Designing a minibinder against a DUF3828 domain-containing protein

The target was a DUF3828 domain-containing protein from Hyphomicrobiales.

Target sequence: MRRGWLAALAAISLFVLPAQAQKPEPKAFVEAIYKTYLGKNTPGLDLSTRAALDLYFTASLADLIEKDAKEAEKLQEAPLLNGDPFVDGQDWEITDPVVTIQESAGDRATATATFKNFGKTVTVRLALVLTPNGWRVDDIFWSEGNLRGLYKPPQ

Starting binder sequence: MYYNLLKSEEQKKLYREVFKALYKDKKKFKERREKFSFYYLIALLVEKFWEEKGKISSYEEIVKELIPYLREKLKGIKDYEDLRKLIKEVK

The predicted pose of the binder on its target:
């Protein structure tokens, strides 16, 4: 009696499936983000706590965003990041998001998100890093400037 | 335009004074999206002020002219829906 299911067990690579399900590919990671903005009156990502920031950003970028928010609250000011970085805006109604991976090498990738905001086409580029906990955003580039650039001194 | 209000040291200084003066109005809006809409409305109103009365940069002009103008425009704004309506009117 030959055990064809023994060969199928070896071919299934059971040792990888559970880990793969917990660490989505870089494209899927970005797509899940933009899904939270899709449609009318959507809240987008909840980025109000450090725990929430750590789900989406690298630790170093989360540090910068958190410090900005805490300083602004202490001083009763607007933070430097005074709009949503994923939609490059302070108001949104998002349709037709398309995510592409431009470059991918080892633990780094670059994604482009193109979508309509109130019918106008917007393009955002995301620098991605693979961490032990999955993919994270390490920077976001807009038509003018970038997220990390908000926190650098003026030249 | 979203990040322009914090681009130069002069703009940072201006909006720091504005948001301090409007702290009670800002506090009404706790959700991220509401806060962003508030920031957007203020930027639009400052631009409107400049179109009508000229650019300002001194602390005295901010306190004496700009802040009273903003407070008058914000009269009756109670919630996010009021914010959205005024944004559409000013745009």
């Amino acid at each position: 009696m030959r055990r064809g299911w023994l060969a199928a067990l070896a071919a299934i690579s059971l040792f990888v499936l559970p880990a793969q399900a917990q660490k989505p590919e870089p494209k899927a990671f970005v797509e899940a983000i933009y899904k939270t903005y899709l449609g009318k009156n959507t809240p987008g990502l909840d980025l109000s706590t450090r725990a929430a920031l750590d789900l989406y950003f690298t630790a170093s970028l989360a540090d910068l965003i958190e410090k900005d928010a805490k300083e602004a609250e202490k001083l009763q000011e607007a933070p430097l990041l005074n709009g949503d970085p994923f939609v490059d805006g302070q108001d949104w109604e998002i349709t037709d998001p398309v995510v592409t991976i431009q470059e991918s090498a080892g633990d780094r990738a670059t994604a482009t998100a193109t979508f309509k905001n109130f019918g106008k086409t917007v393009t955002v580029r995301l620098a991605l890093v693979l961490t032990p906990n999955g993919w994270r955003v390490d920077d976001i580039f807009w038509s003018e400037g970038n997220l990390r650039g908000l926190y650098k001194p003026p030249q | 335009m979203y990040y322009n209000l914090l681009k130069s040291e002069e703009q940072k200084k201006l909006y720091r004074e504005v948001f301090k003066a409007l702290y009670k109005d800002k506090k009404k809006f706790k959700e991220r999206r509401e806060k962003f809409s508030f920031y957007y409305l203020i930027a639009l109103l400052v631009e409107k002020f400049w179109e009508e009365k000229g650019k300002i940069s001194s602390y005295e002009e901010i306190v004496k002219e700009l802040i009273p103008y903003l407070r008058e425009k914000l009269k009756g704004i109670k919630d996010y829906e009021d914010l959205r309506k005024l944004i559409k009117e000013v745009k």

All structures and effects on binding described here were computed, and none has been tested experimentally.

1. With F19M, R33T and Y39L, the binder was predicted to bind far less readily than the starting design. No reliable pose emerged, leaving only the old contacts to interpret. In helix 1, F19 had rested on target A78. In helix 2, Y39 had covered target A78, P79 and N82, while R33 had paired with target D91 and hydrogen-bonded to the T42 and W92 backbones. Removing two rings and a charge together probably cost too many anchors.

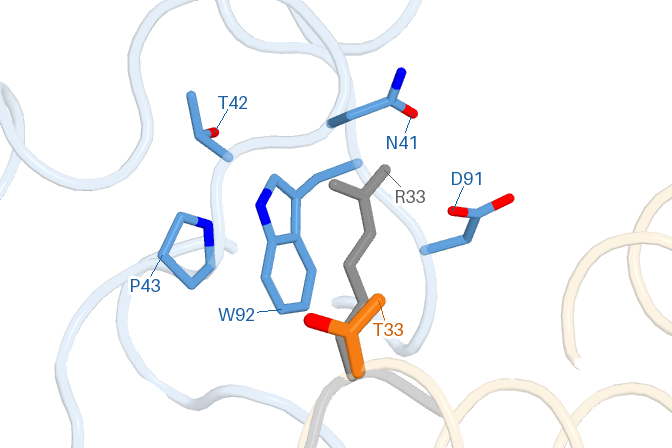
R33T, laid onto the earlier pose, near target N41, T42, P43, D91 and W92, with the old side chain gray, the new one orange and target residues blue. In every panel, a dashed line is a polar contact in that particular model; some don't hold up in repeat predictions, and the text doesn't count them.

2. The mutant Y3A, Y23E, R84D had much lower predicted affinity. Y3, in the binder's N-terminal loop, had lain against target L81, W142 and L150; alanine made only a backbone hydrogen bond to Q90. E23 still touched target Q76. In helix 4, R84D removed a salt bridge to target D91, and an acid seemed a poor neighbor for that carboxylate.

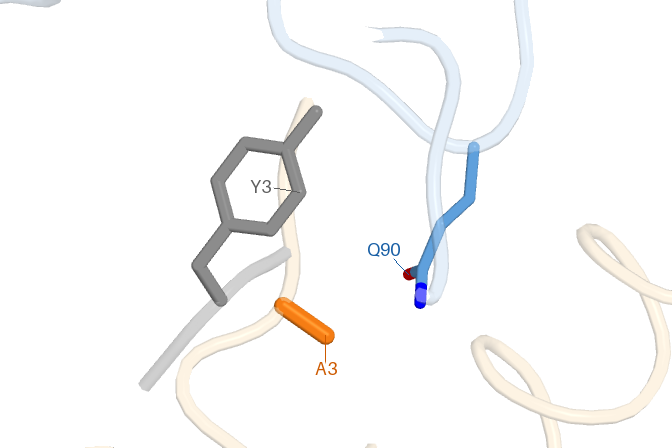
Y3A beside target Q90, with the old binder laid onto the new pose.

3. R16K and F36Y made the binder far stronger in the prediction, and this mutant became the incumbent. K16 stayed against target E77 without arginine's salt bridge. Y36, in helix 2, kept phenylalanine's partners, target N82, G83, D84, Q90 and W92, a largely polar patch that might welcome a hydroxyl. The pose shifted, bringing binder M1 onto target G83, Y15 onto A78 and F19 onto Q76. Neither swap could be credited alone.

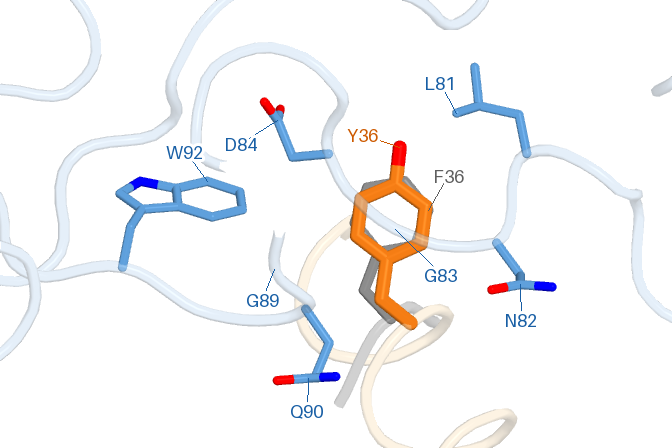
F36Y among target L81, N82, G83, D84, G89, Q90 and W92.

4. Compared with the incumbent, M1V with R33Y was predicted to reduce affinity sharply. Valine kept methionine's contact with target W142 and touched D88, but let go of N82 and G83. Y33 lay against target P43 and W92, giving up the D91 salt bridge and the T42 backbone bond. Binder Y80 also lost D91, so weaker engagement of that acid may have contributed.

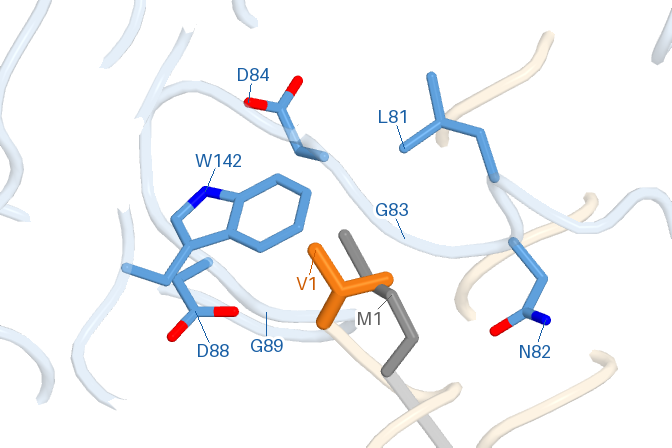
M1V near target L81, N82, G83, D84, D88, G89 and W142.

5. Swapping in F19P and R84Y left a much weaker predicted binder. F19 had spanned target Q76, E77 and A78; proline reached only the last two, and its missing backbone NH could have strained helix 1. Y84 merely grazed target D91, where arginine had formed a salt bridge. New hydrogen bonds elsewhere apparently did not compensate.

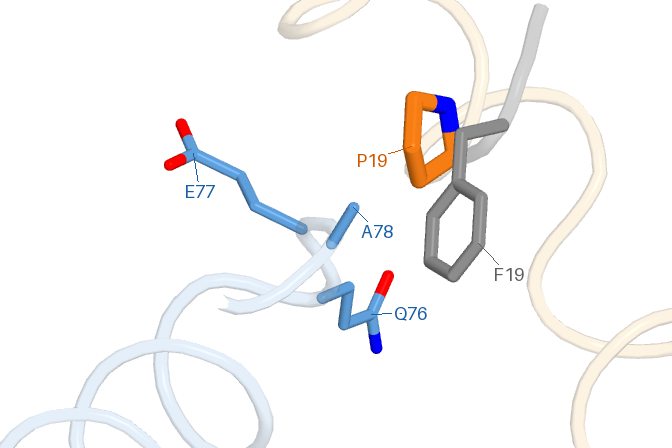
F19P opposite target Q76, E77 and A78.

6. Carrying R32K, R33K and R84K, the binder was expected to bind less readily. In helix 2, K32 preserved the salt bridge to target D84 and the bond to the L45 backbone. K33 held target W92 but not D91, and K84 found no stable partner. The charges were unchanged, yet both salt bridges to D91 had gone, perhaps because lysine has less reach and fewer hydrogen-bond donors than arginine.

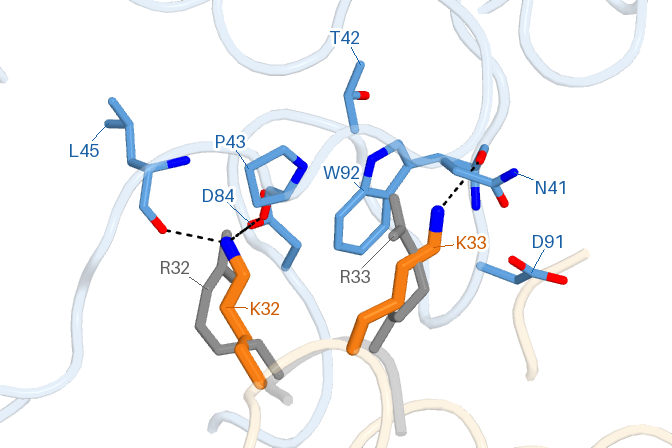
R32K and R33K with target N41, T42, P43, L45, D84, D91 and W92.

7. The mutant Y3Q, R32K, S37L was modelled as affinity-enhancing and became the incumbent. Q3 had no lasting contact, but since the pose shift Y3 had only brushed the target. K32 kept arginine's partners, adding a hydrogen bond to target Y37 and contact with W92. Binder S37 had scarcely reached target Q90, whereas leucine lay against both Q90 and D91, plausibly filling spare room beside helix 2. Evidently R32K could be accommodated, at least in this company.

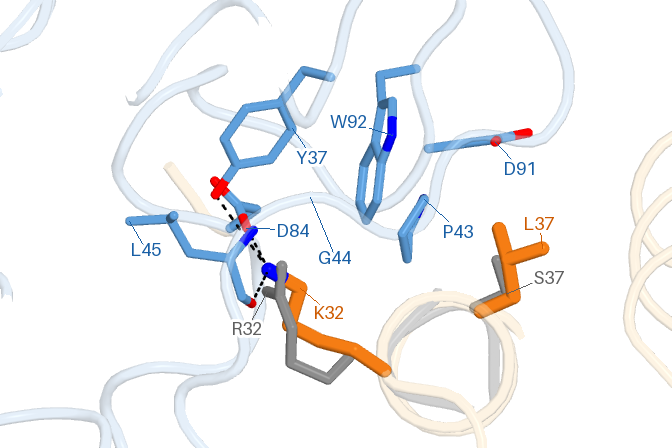
R32K and S37L with target Y37, P43, G44, L45, D84, D91 and W92.

8. F19M and L37K rendered the binder far less potent in the model. Methionine only skimmed target Q76 to A78, where the ring had sat firmly. K37 gained a salt bridge to target D91 but left Q90, and binder R84 lost its own bridge to D91. The new charge seemed to replace an existing pairing while costing packing.

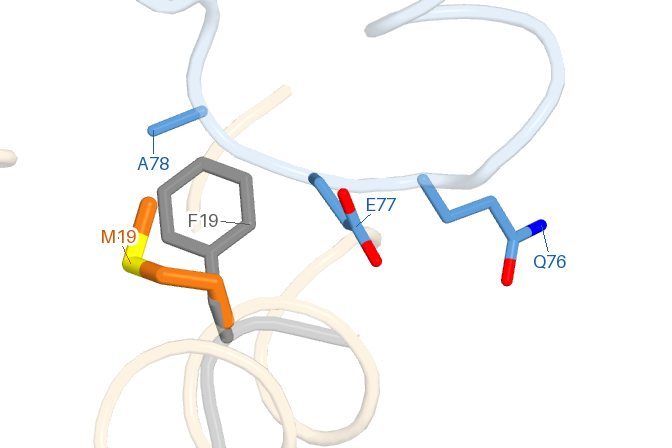
F19M facing target Q76, E77 and A78.

9. Relative to the incumbent, R33S, Y80H and R84F were predicted to reduce affinity. In helix 4, H80 reproduced tyrosine's hydrogen bond and packing with target D91. However, S33 retained only target W92, and F84 hardly reached D91. Both arginine salt bridges to that acid disappeared, the likeliest cause of the decline.

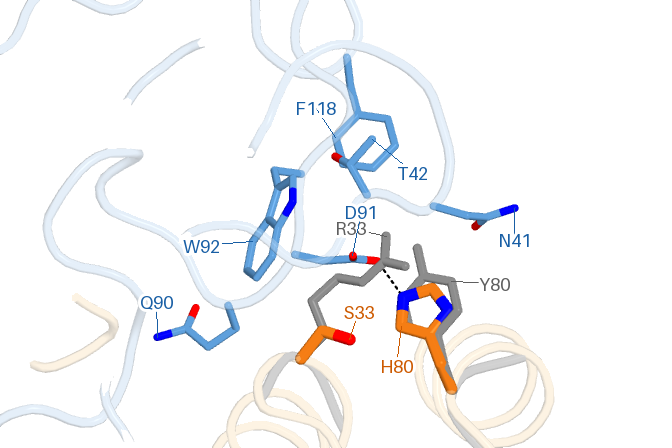
R33S and Y80H with target N41, T42, Q90, D91, W92 and F118.

10. Introducing K16Q, K32D and L37Y gave a far weaker predicted binder. Q16 lost target E77, while Y37 of the binder kept leucine's contacts and added a hydrogen bond to D91. The charge reversal looked most damaging: D32 gave up the salt bridge to target D84 and sat near another acid, D46, although it found backbone bonds to L47 and S48.

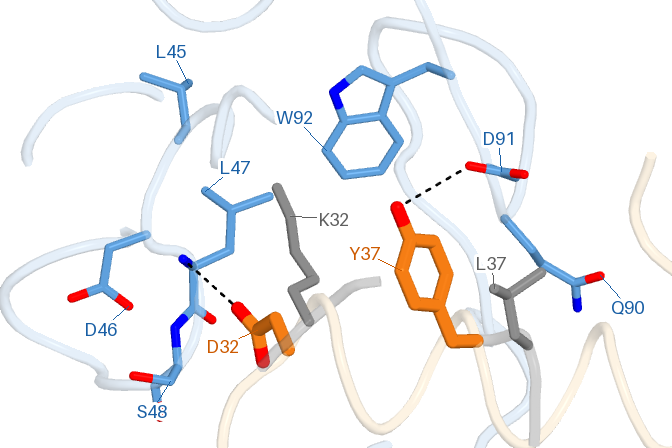
K32D and L37Y with target L45, D46, L47, S48, Q90, D91 and W92.

11. With Q3R and R33M, the binder bound less readily in the prediction. Unlike the idle glutamine, R3 paired with target D88 and touched W142. M33 spread over target N41, T42, P43 and W92 but could not form arginine's salt bridge to D91. Binder Y15 and F19 also lost contacts along target Q76 to A78, so the new packing apparently did not repay the losses.

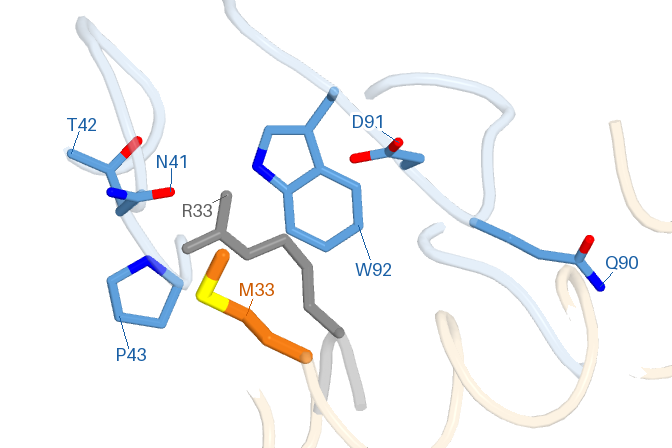
R33M near target N41, T42, P43, Q90, D91 and W92.

12. The mutant Y2V, K26A, R33K had higher predicted affinity and became the incumbent. V2 kept tyrosine's contact with target N82 and added a backbone hydrogen bond to it. Nearby, binder M1 reached target L150, and Q3 bonded to N82 and the L80 backbone. Position 26 had no persistent contact before or after. Unlike in mutant 6, K33 formed the salt bridge to target D91 as well as the W92 backbone bond. A better-seated N-terminus was a plausible, though not isolated, source of the gain.

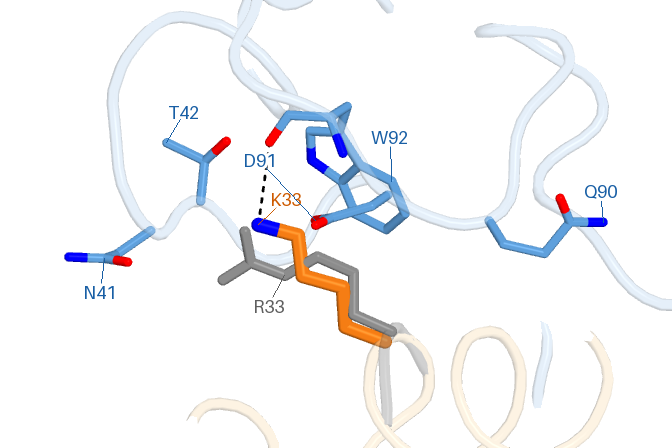
R33K near target N41, T42, Q90, D91 and W92.

13. F19L and Y40W made the binder less potent by prediction. Leucine held only target A78, releasing Q76 and E77, and binder K16 and K20 also lost packing on that stretch. W40, in helix 2, touched target Q90 just as tyrosine had, so its larger ring brought no new partner. The loosening of helix 1 seemed the better explanation.

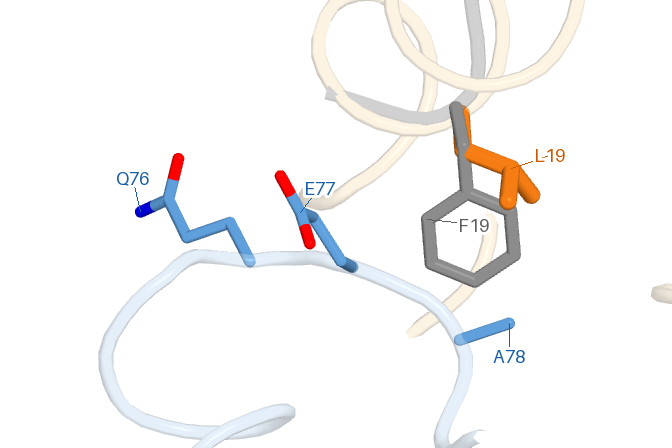
F19L alongside target Q76, E77 and A78.

14. K16A with F19Y was predicted to preserve affinity, and the incumbent stayed. Tyrosine covered target Q76, E77 and A78 as phenylalanine had, suggesting that the ring was what counted. A16 barely reached target E77, and the salt bridges from binder K20 to E77 and K33 to D91 disappeared. The contacts did not explain why those losses cost so little.

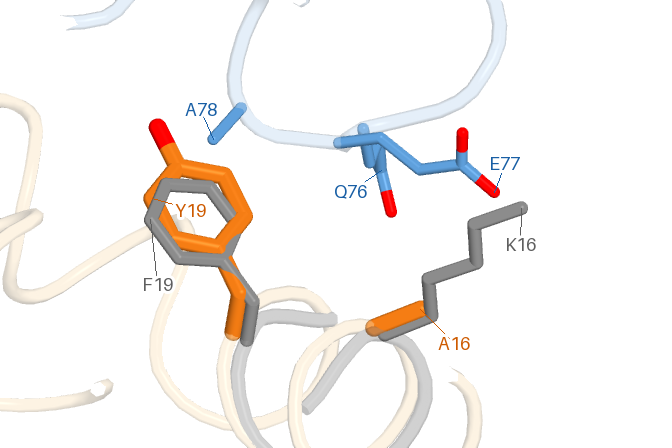
F19Y and K16A with target Q76, E77 and A78.

15. Swapping in Y36S and Y40F left a much weaker binder in the model. F40 still met target Q90. S36 kept target N82 and Q90, with a backbone bond to the former, but lost G83, D84 and W92. The pose shifted, and binder M1 came off target L81, N82 and G83. The ring at 36 had probably been positioning the whole binder.

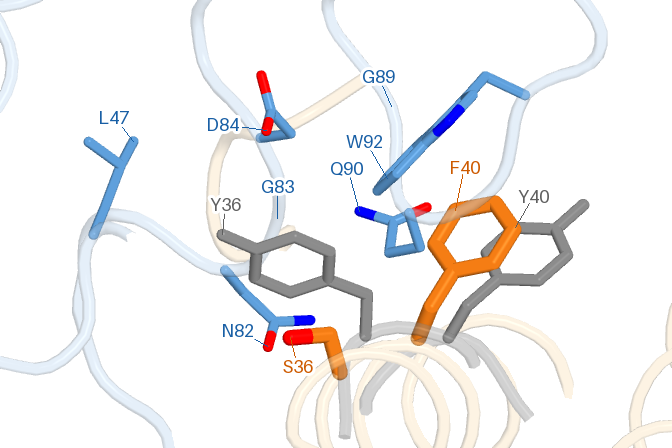
Y36S and Y40F with target L47, N82, G83, D84, G89, Q90 and W92.

16. Bearing M1R, Q3S and Y36R, the binder was expected to bind far less readily. R1 abandoned methionine's largely hydrophobic site, including target L81, W142 and L150, for D88. S3 lost glutamine's hydrogen bonds. R36 bonded to the target Q90 backbone but left N82 and D84, and the pose moved again. Length alone apparently could not replace a ring.

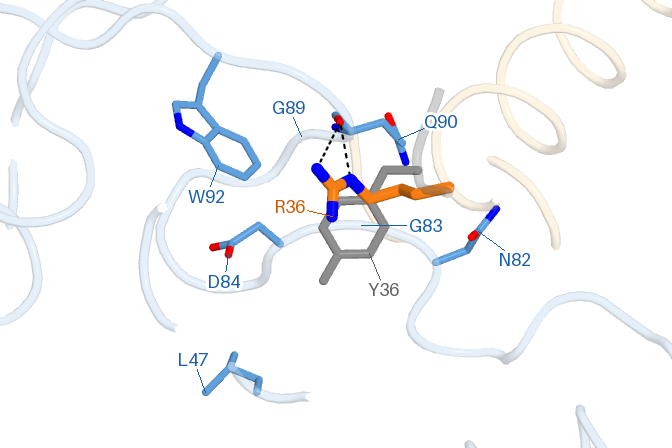
Y36R among target L47, N82, G83, D84, G89, Q90 and W92.

17. The mutant F19R, L37I was modelled as strongly affinity-lowering. I37 retained target Q90 and D91. R19 left target Q76 to A78 for N82, making no salt bridge with E77, while binder M1 lost target L81, N82 and L150. As with the other nonaromatic swaps at 19, losing the ring was the main suspect.

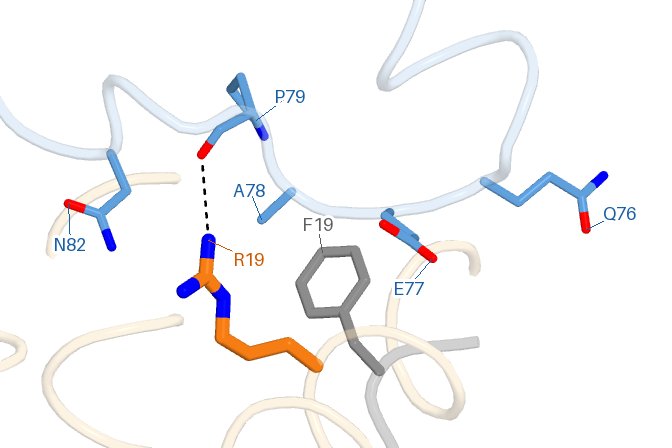
F19R near target Q76, E77, A78, P79 and N82.

The best design overall was mutant 12, carrying Y2V, Y3Q, R16K, K26A, R32K, R33K, F36Y and S37L. It was predicted to bind far better than the start, with a confidently modelled interface.

Final binder sequence: MVQNLLKSEEQKKLYKEVFKALYKDAKKFKEKKEKYLFYYLIALLVEKFWEEKGKISSYEEIVKELIPYLREKLKGIKDYEDLRKLIKEVK

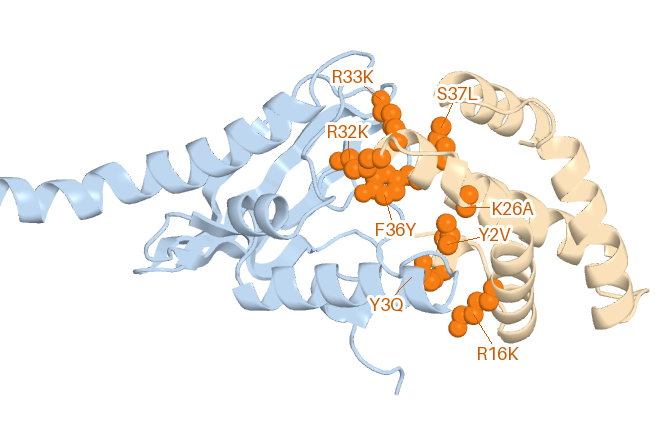
The final complex, with the target pale blue, the binder pale orange and side chains that differ from the start as orange spheres.

Most swaps came in groups, so preferences at single positions remained inferences. The predictions favored aromatic anchors: tyrosine at binder 36, against target N82, G83, D84, Q90 and W92, and phenylalanine or tyrosine at 19, across target Q76 to A78. Binder Y39 and Y40 flanked the former, and leucine at 37 added packing on target Q90 and D91.

They also favored positive side chains at binder 32 and 33, facing target D84 and D91, with lysine at both in the best design. Binder Y80 hydrogen-bonded to target D91; R84 was never replaced in an improved mutant, although its salt bridge was absent from the final interface. At the N-terminus, the preferred arrangement put methionine against target L81, W142 and L150, with V2 and Q3 bonding to N82.

The predictions argued against nonaromatic residues at binder 19 or 36, uncharged ones at 33, acids at 32 or 84, and trading established packing for a new charge.